Binding a charged helix and a strand edge with a nanobody

A binder at this site had to solve two chemical problems together: accommodating the acidic and basic side chains of a helix, and covering the aromatic and small nonpolar groups between them. A neighbouring strand also offered backbone hydrogen bonds. The target was a sugar ABC transporter ATPase from Paraburkholderia, possibly just one domain of it. Every structure and outcome here was computed, and nothing was tested at the bench.

Target sequence: MIYASSARSASSIANCLEGRLPRVHTSRDGNTTELSVGSRPDESYFVTLTPNGHGSVIRVTHGASASNDPPEEELRYAVARCTT

Starting nanobody: QVQLVESGGGMVQPGGSLRLSCAASGFTSDNDMDSWVRRAPGKGPEWVSDIRIDTGTAYYADSVKGRFTISRDNAKNTLYLQMNSLKPEDTALYYCVKATFGEYGVTHSWGQGTQVTVSS

Structure prediction before any mutation:
């Protein structure tokens, strides 16, 4: 769905997304930070943050549900802001 | 490629006003998001404001809310930041940033910055 590269750390990006998107749950597995966005069990989006050099790679996938809550454009703008 | 040129910075006294401009050249899209980011002496970058080009919806950091207004002139492809009631803590290098949504991701273009100094 979305790929981004950012000079920001994974924790900085995750904190920003938690403040801008509804119903975010954050977990950490090794070097990877994962966020789910939306109401369980039908989270609309999953965001994976992976360290890459001095910054992070951001990967967003749509959940298995057909739901778009929040709308995809709201997700895109949040990702754009939080990766700036 | 998109090129961004900021202008309008300068020195003002506390309580003063400045208007920053950011002229963009090259292709722009209704899906772009424009932002102002500032870098104060000895500090890292701080997000100030952004605006969705398609809706004109604007967002502000709490530290500037009520004092700063982001806007665009779409015909001139120019982003503005009206800064009122300036405080010494607003002293920073102000960058204009454009987020462009491509087929496979988001990319950011940065200007070189314009200096704002608020001092007695």
């Amino acid at each position: 769905m979305i790929y981004a590269s950012s000079a920001r750390s994974a924790s900085s990006i995750a904190n920003c997304l938690e403040g801008r998107l509804p119903r975010v749950h954050t977990s950490r597995d090794g070097n990877t930070t994962e966020l789910s966005v939306g109401s369980r069990p039908d989270e609309s989006y999953f965001v994976t943050l992976t360290p890459n050099g001095h910054g992070s790679v951001i990967r967003v996938t749509h959940g298995a549900s057909a739901s778009n809550d929040p709308p995809e454009e709201e997700l895109r703008y949040a990702v754009a802001r939080c990766t700036t | 490629q998109v090129q961004l040129v900021e202008s309008g910075g300068g020195m003002v006294q506390p309580g003063g006003s400045l208007r920053l401009s950011c002229a963009a050249s090259g292709f722009t899209s209704d899906n772009d998001m424009d932002s102002w980011v500032r870098r104060a002496p000895g500090k890292g970058p701080e997000w100030v404001s952004d605006i969705r080009i398609d809706t004109g919806t604007a967002y502000y950091a709490d530290s500037v809310k009520g004092r700063f207004t982001i806007s665009r002139d779409n015909a001139k492809n120019t982003l503005y930041l009206q800064m009122n009631s300036l405080k010494p803590e607003d002293t920073a290098l102000y960058y204009c940033v454009k987020a462009t949504f491509g087929e496979y991701g988001v990319t950011h273009s940065w200007g070189q910055g314009t200096q704002v100094t608020v001092s007695s």

Residues are numbered sequentially along each chain, without an antibody numbering scheme. On the target, the site comprised helical residues from E73 to T83, the loop residue T84, and the strand from M1 to A4. Each variant was made from, and compared with, the best design so far, called the baseline.

1. D50K reversed a charge in the binder's CDR2, where the aspartate had lain against target R81 and formed a salt bridge with it. The variant underperformed in silico. The model could not place it reliably, so its contacts were unknown, but a lysine here probably exchanged attraction to R81 for repulsion.

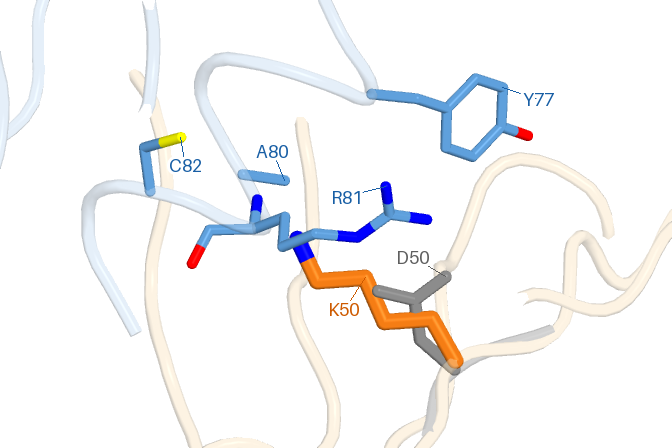
D50K laid onto the baseline pose near target Y77, A80, R81 and C82, with the old side chain gray, the new one orange and target residues blue. Here and below, any dashes link polar atoms that lie close in one sampled model; the discussion ignores those that don't recur across predictions.

2. F101Q put a polar amide in CDR3 in place of a ring that had rested on target R76, Y77 and A80. By the model, this variant was far less likely to bind, and no dependable pose emerged. An alanine methyl, a tyrosine ring and the carbon stem of an arginine make a largely nonpolar surface, which glutamine presumably covered poorly.

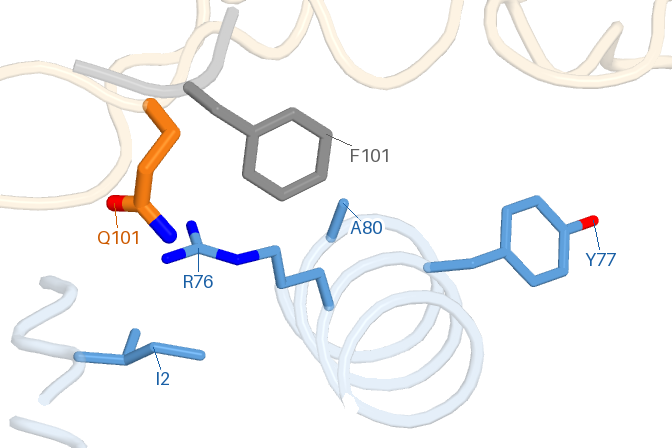
F101Q beside target I2, R76, Y77 and A80.

3. F101W enlarged the same ring over target R76, Y77 and A80. It performed about as well as the baseline in silico and was not kept. Tryptophan retained R76 and A80 and reached I2 and V79, but left Y77. Binder N31 also lost its backbone hydrogen bond to target Y77, and binder V106 its contact with A80, so gains and losses may have cancelled.

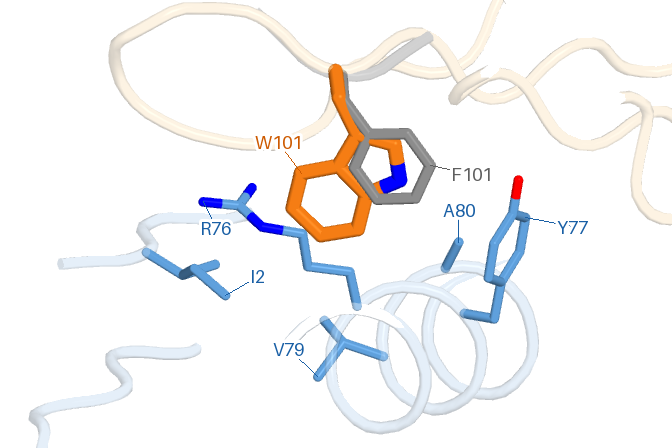
F101W among target I2, R76, Y77, V79 and A80.

4. R52G and F101N came together. In CDR2, R52 had formed a salt bridge with target E73 and leaned on Y77, while F101 had covered the nonpolar patch. The pair underperformed heavily in silico and gave no trustworthy pose. Losing an ion pair and losing nonpolar cover were both plausible causes, and their shares could not be separated.

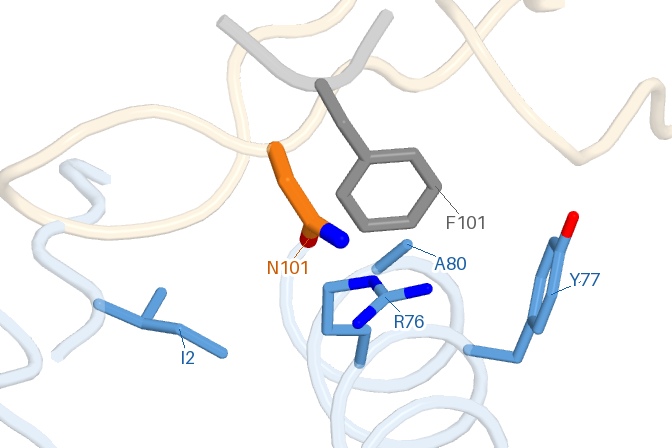
F101N superimposed on the baseline pose, with target I2, R76, Y77 and A80.

5. D50Y replaced the acidic partner of target R81, and Y104F removed a hydroxyl from a CDR3 residue that had only grazed target Y3. The model rated binding far less likely and settled on no clear arrangement. The missing carboxylate was the more obvious suspect, although Y104F was never tested alone.

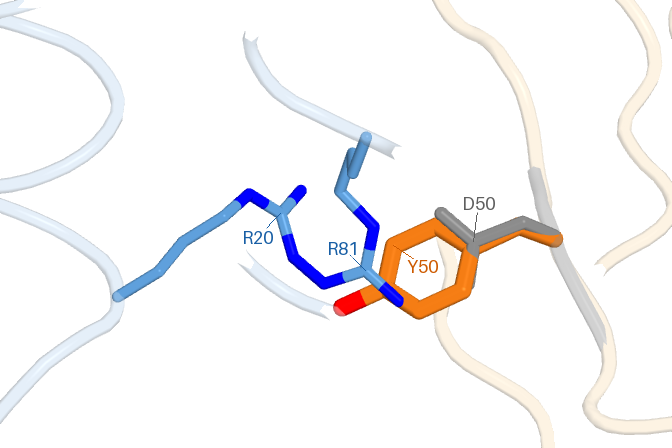
D50Y laid onto the baseline pose near target R20 and R81.

6. N31R lengthened a CDR1 residue that had made a backbone hydrogen bond to target Y77. The predicted outcome was essentially unchanged, and the baseline stayed. The hydrogen bond survived, as backbone interactions often do when a side chain changes. The new positive charge lay near target R76, with no evident net cost.

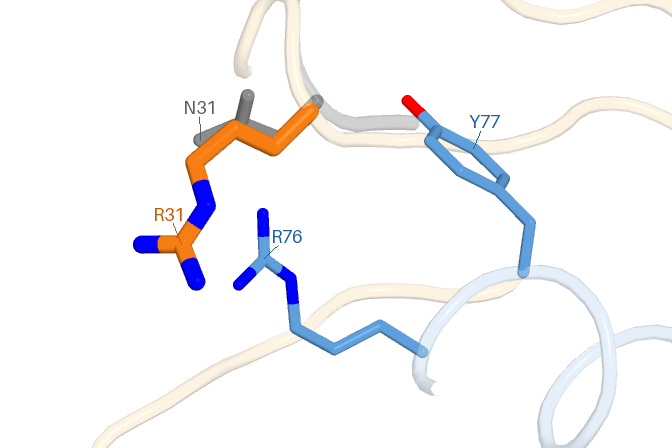
N31R next to target R76 and Y77.

7. D50Y was combined with V106S. Binder D50 had paired with target R81, and V106 in CDR3 had touched target A80 while hydrogen bonding to Y3, backbone to backbone. This variant fell far below the baseline in silico, with no reliable pose. Serine could in principle keep the backbone bond, so the lost charge and reduced nonpolar bulk were likelier explanations.

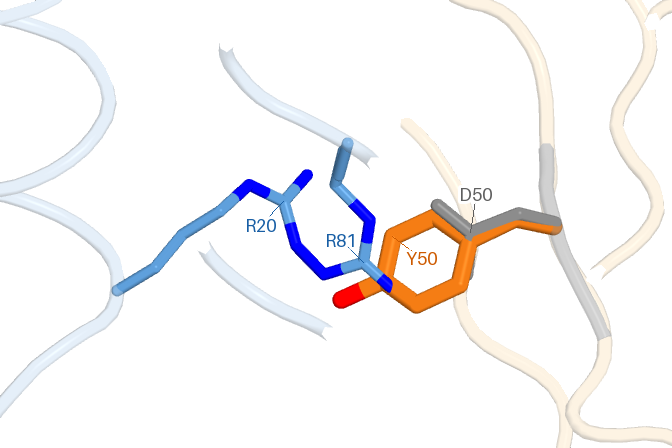
D50Y from this variant overlaid on the baseline pose, with target R20 and R81.

8. D50V placed a nonpolar branch opposite target R81, and F101Y added a hydroxyl to the ring on target R76, Y77 and A80. Binding became much less likely, by the model, and the complex could not be placed with confidence. Every variant lacking D50 had underperformed, which suggested that its salt bridge mattered, though the added hydroxyl may also have contributed here.

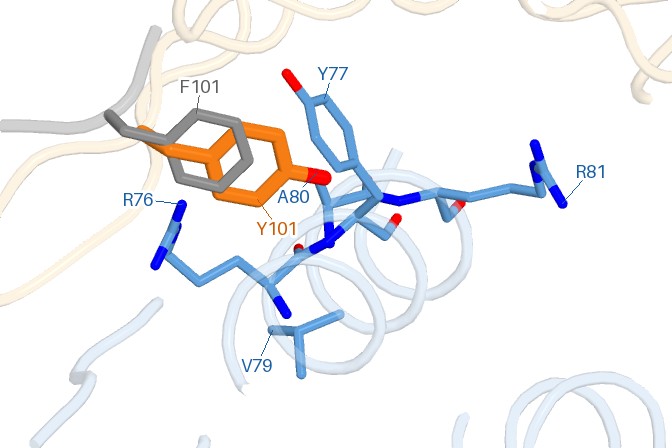
F101Y laid onto the baseline pose among target R76, Y77, V79, A80 and R81.

9. Y104T and H108N shortened two CDR3 side chains. Y104 had brushed target Y3, whereas H108 had sat against target T83 and T84, hydrogen bonding to both and to the backbone of A80. The variant underperformed by a wide margin in silico, and its pose was uncertain. Asparagine may have been unable to span the histidine's partners, but an effect of Y104T could not be excluded.

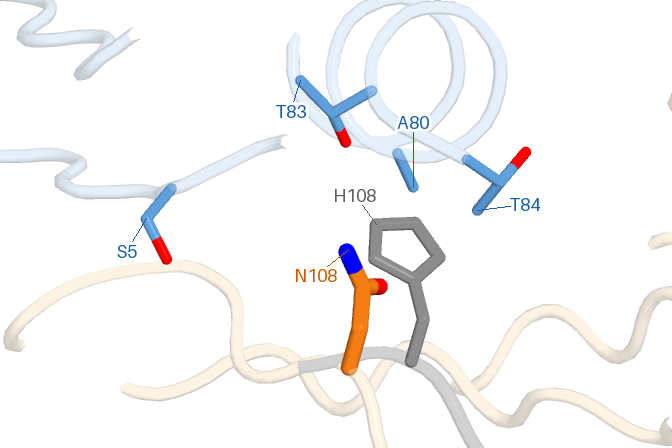
H108N near target S5, A80, T83 and T84.

10. D32I changed a CDR1 residue at the fringe of target Y77, and H108W enlarged the histidine that had bonded to target A80, T83 and T84. By the model, the pair was less likely to bind. I32 met target R76, and W108 still contacted both threonines but hydrogen bonded only to T84. Target Y77 gained contacts with binder D50 and Y59 and lost those with N31 and F101, while binder R52 lost its salt bridge to E73. The rearranged interface apparently did not repay the missing polar interactions.

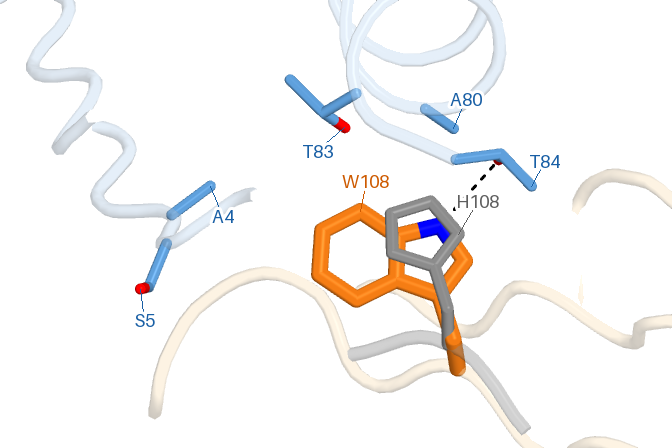
H108W with target A4, S5, A80, T83 and T84.

11. F101I and V106I put isoleucine at two CDR3 positions, the first of which had covered target R76, Y77 and A80, and the second A80 and the backbone of Y3. The variant outperformed the starting design in silico and became the baseline. I101 kept the same partners, so an aromatic ring was not required. I106 kept its own and added target I2 and V79. Fuller packing between strand and helix was a reasonable explanation, although neither substitution was isolated.

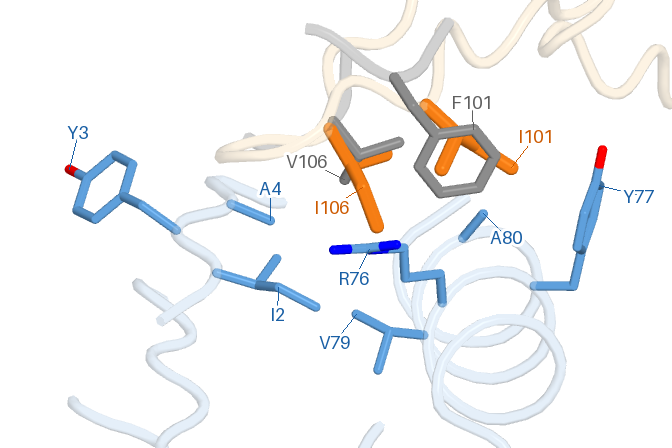
V106I and F101I against target I2, Y3, A4, R76, Y77, V79 and A80.

12. Y59F removed the hydroxyl from a CDR2 ring lying against target R81. The model found it about equally likely to bind, and tyrosine was retained. Phenylalanine made the same contact, suggesting that the hydroxyl contributed little.

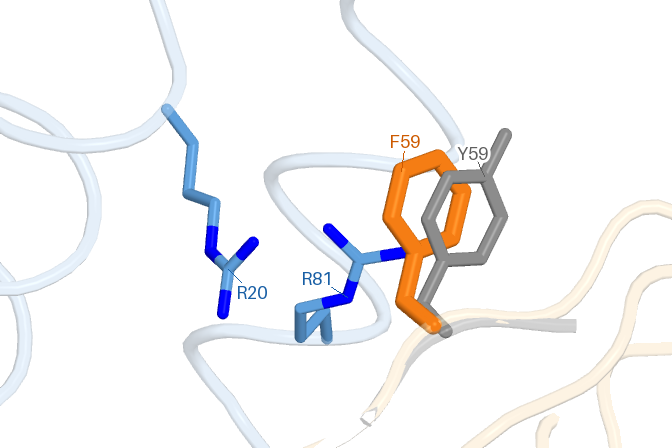
Y59F beside target R20 and R81.

13. G105T gave a side chain to a CDR3 glycine in marginal contact with target I2 and Y3. It outperformed the baseline in silico and was carried forward. Threonine only skimmed Y3, so the contacts did not explain the gain. A beta-branched residue might have favored an extended backbone beside the target strand, but that remained conjecture.

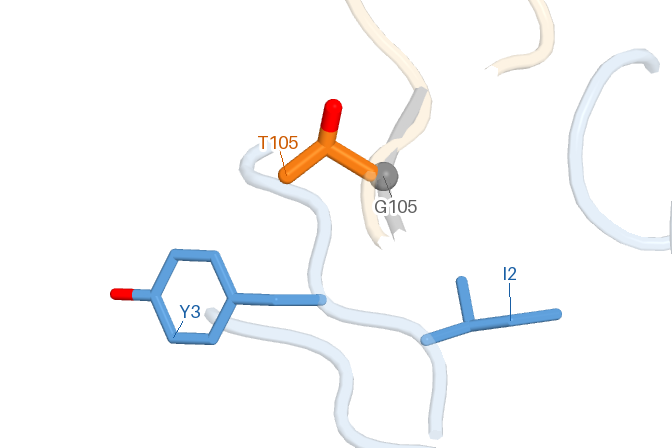
G105T alongside target I2 and Y3.

14. I101D introduced an acid where isoleucine had covered target R76, Y77 and A80, and I106A trimmed the side chain touching target I2, V79 and A80. The variant was far less likely to bind, by the model, and had no credible pose. Any attraction between aspartate and R76 was presumably outweighed by stripping nonpolar cover from the middle of the site.

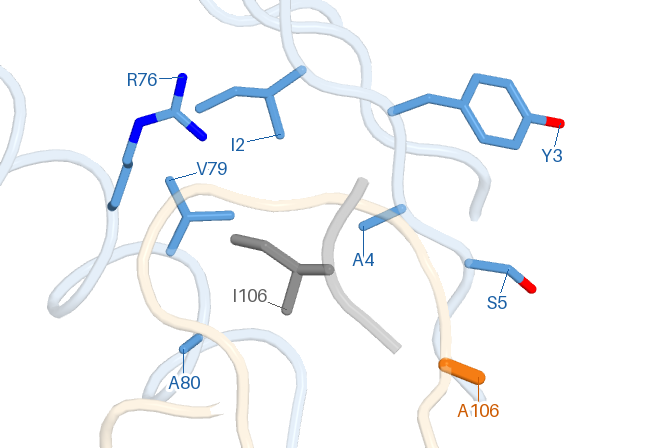
I106A overlaid on the baseline pose, with target I2, Y3, A4, S5, R76, V79 and A80.

15. R52Y replaced an arginine that in this baseline bridged to both target E73 and E74 and lay on Y77, while V97H changed a CDR3 residue touching target T84. Together they underperformed severely in silico. Y52 still met Y77 and H97 still met T84, as binder W110 now did too, but the salt bridges were gone. Also lost were the hydrogen bonds from binder N31 to Y77 and H108 to A80, and the contact of binder Y59 with R81. Removing the positive charge probably hurt, and the bulkier histidine may have disturbed its neighbours.

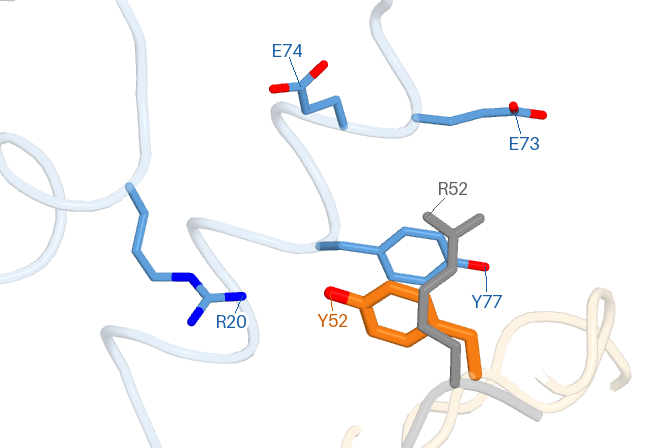
R52Y near target R20, E73, E74 and Y77.

16. S35L enlarged a CDR1 residue that had scarcely reached target T84, and D54R reversed a CDR2 charge that had sat near target E73. The model judged this variant more likely to bind, and both substitutions entered the baseline. L35 packed against T84 and R54 formed a salt bridge with E73, while binder I106 gained contact with R76 and W110 with T84. In exchange, binder R52 gave up E73, N31 lost its bond to Y77, and D50 kept only its salt bridge with R81. Turning repulsion into attraction and filling space near T84 could each have helped.

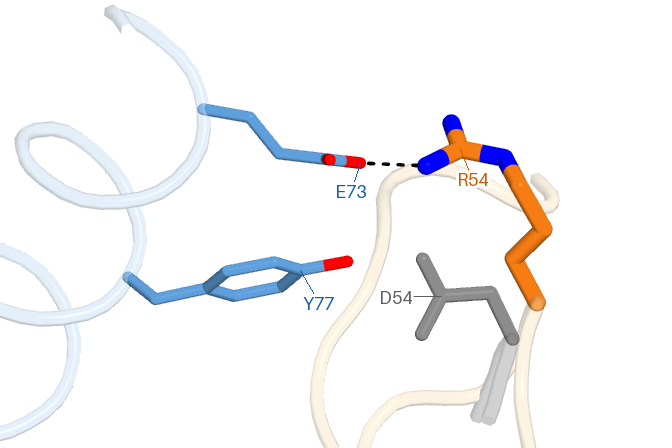
D54R with target E73 and Y77.

17. G102I added a branched side chain to a CDR3 glycine whose backbone had hydrogen bonded to target R76. It underperformed in silico and was dropped. I102 made no consistent contact, binder E103 lost its backbone bond to R76, and I101 came away from Y77 and A80, although Y104 reached target M1. Glycine probably allowed a loop shape that isoleucine could not easily adopt.

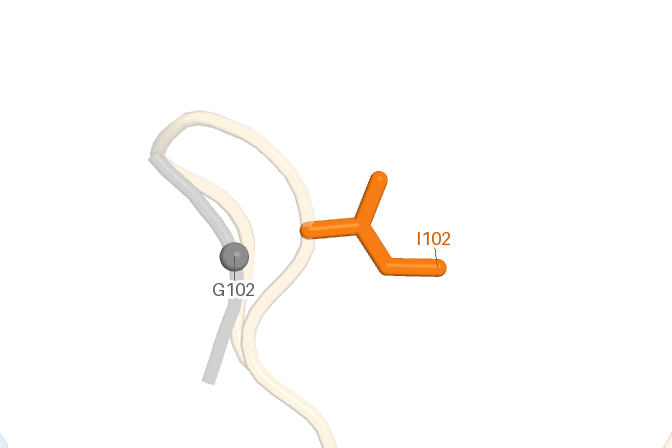
G102I, with no target residue close enough to be drawn.

The best design overall was variant 16, which carried S35L, D54R, F101I, G105T and V106I. By the model, it was far more likely to bind than the starting nanobody, and its interface was predicted with confidence.

Final sequence: QVQLVESGGGMVQPGGSLRLSCAASGFTSDNDMDLWVRRAPGKGPEWVSDIRIRTGTAYYADSVKGRFTISRDNAKNTLYLQMNSLKPEDTALYYCVKATIGEYTITHSWGQGTQVTVSS

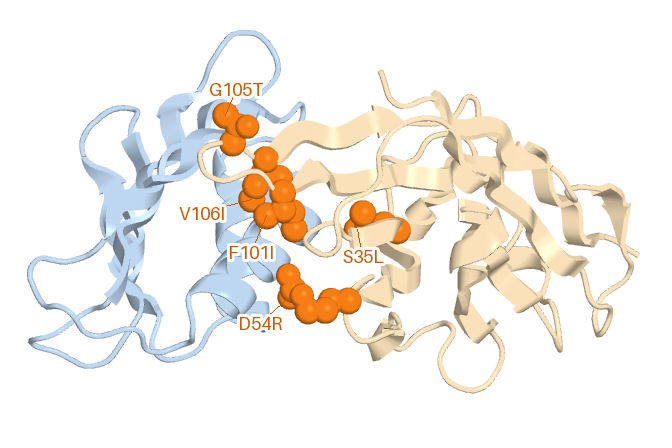
The whole final complex, with the target pale blue, the binder pale orange and side chains that differ from the start as orange spheres.

The predictions favored a nonpolar centre flanked by matched charges. Isoleucines at binder positions 101 and 106 covered the surface around target A80, with M33 alongside. An acid at 50 paired with target R81, which binder W47 also contacted, and arginines at 52 and 54 faced target E74 and E73. At the end of the helix, the favored arrangement had binder H108 bonding to the backbone of A80, with L35 and W110 against T84. In CDR3, the model preferred glycine at 102 and threonine at 105, in a loop whose backbone bonded to target R76 and Y3.

Binder positions 31 and 59 tolerated the substitutions tried. The changes to avoid, according to the predictions, were loss of the acid at 50, small polar or charged side chains at 101, and branching bulk at 102. Shrinking 106 or replacing R52 or H108 also looked unfavorable, though that evidence came only from paired substitutions.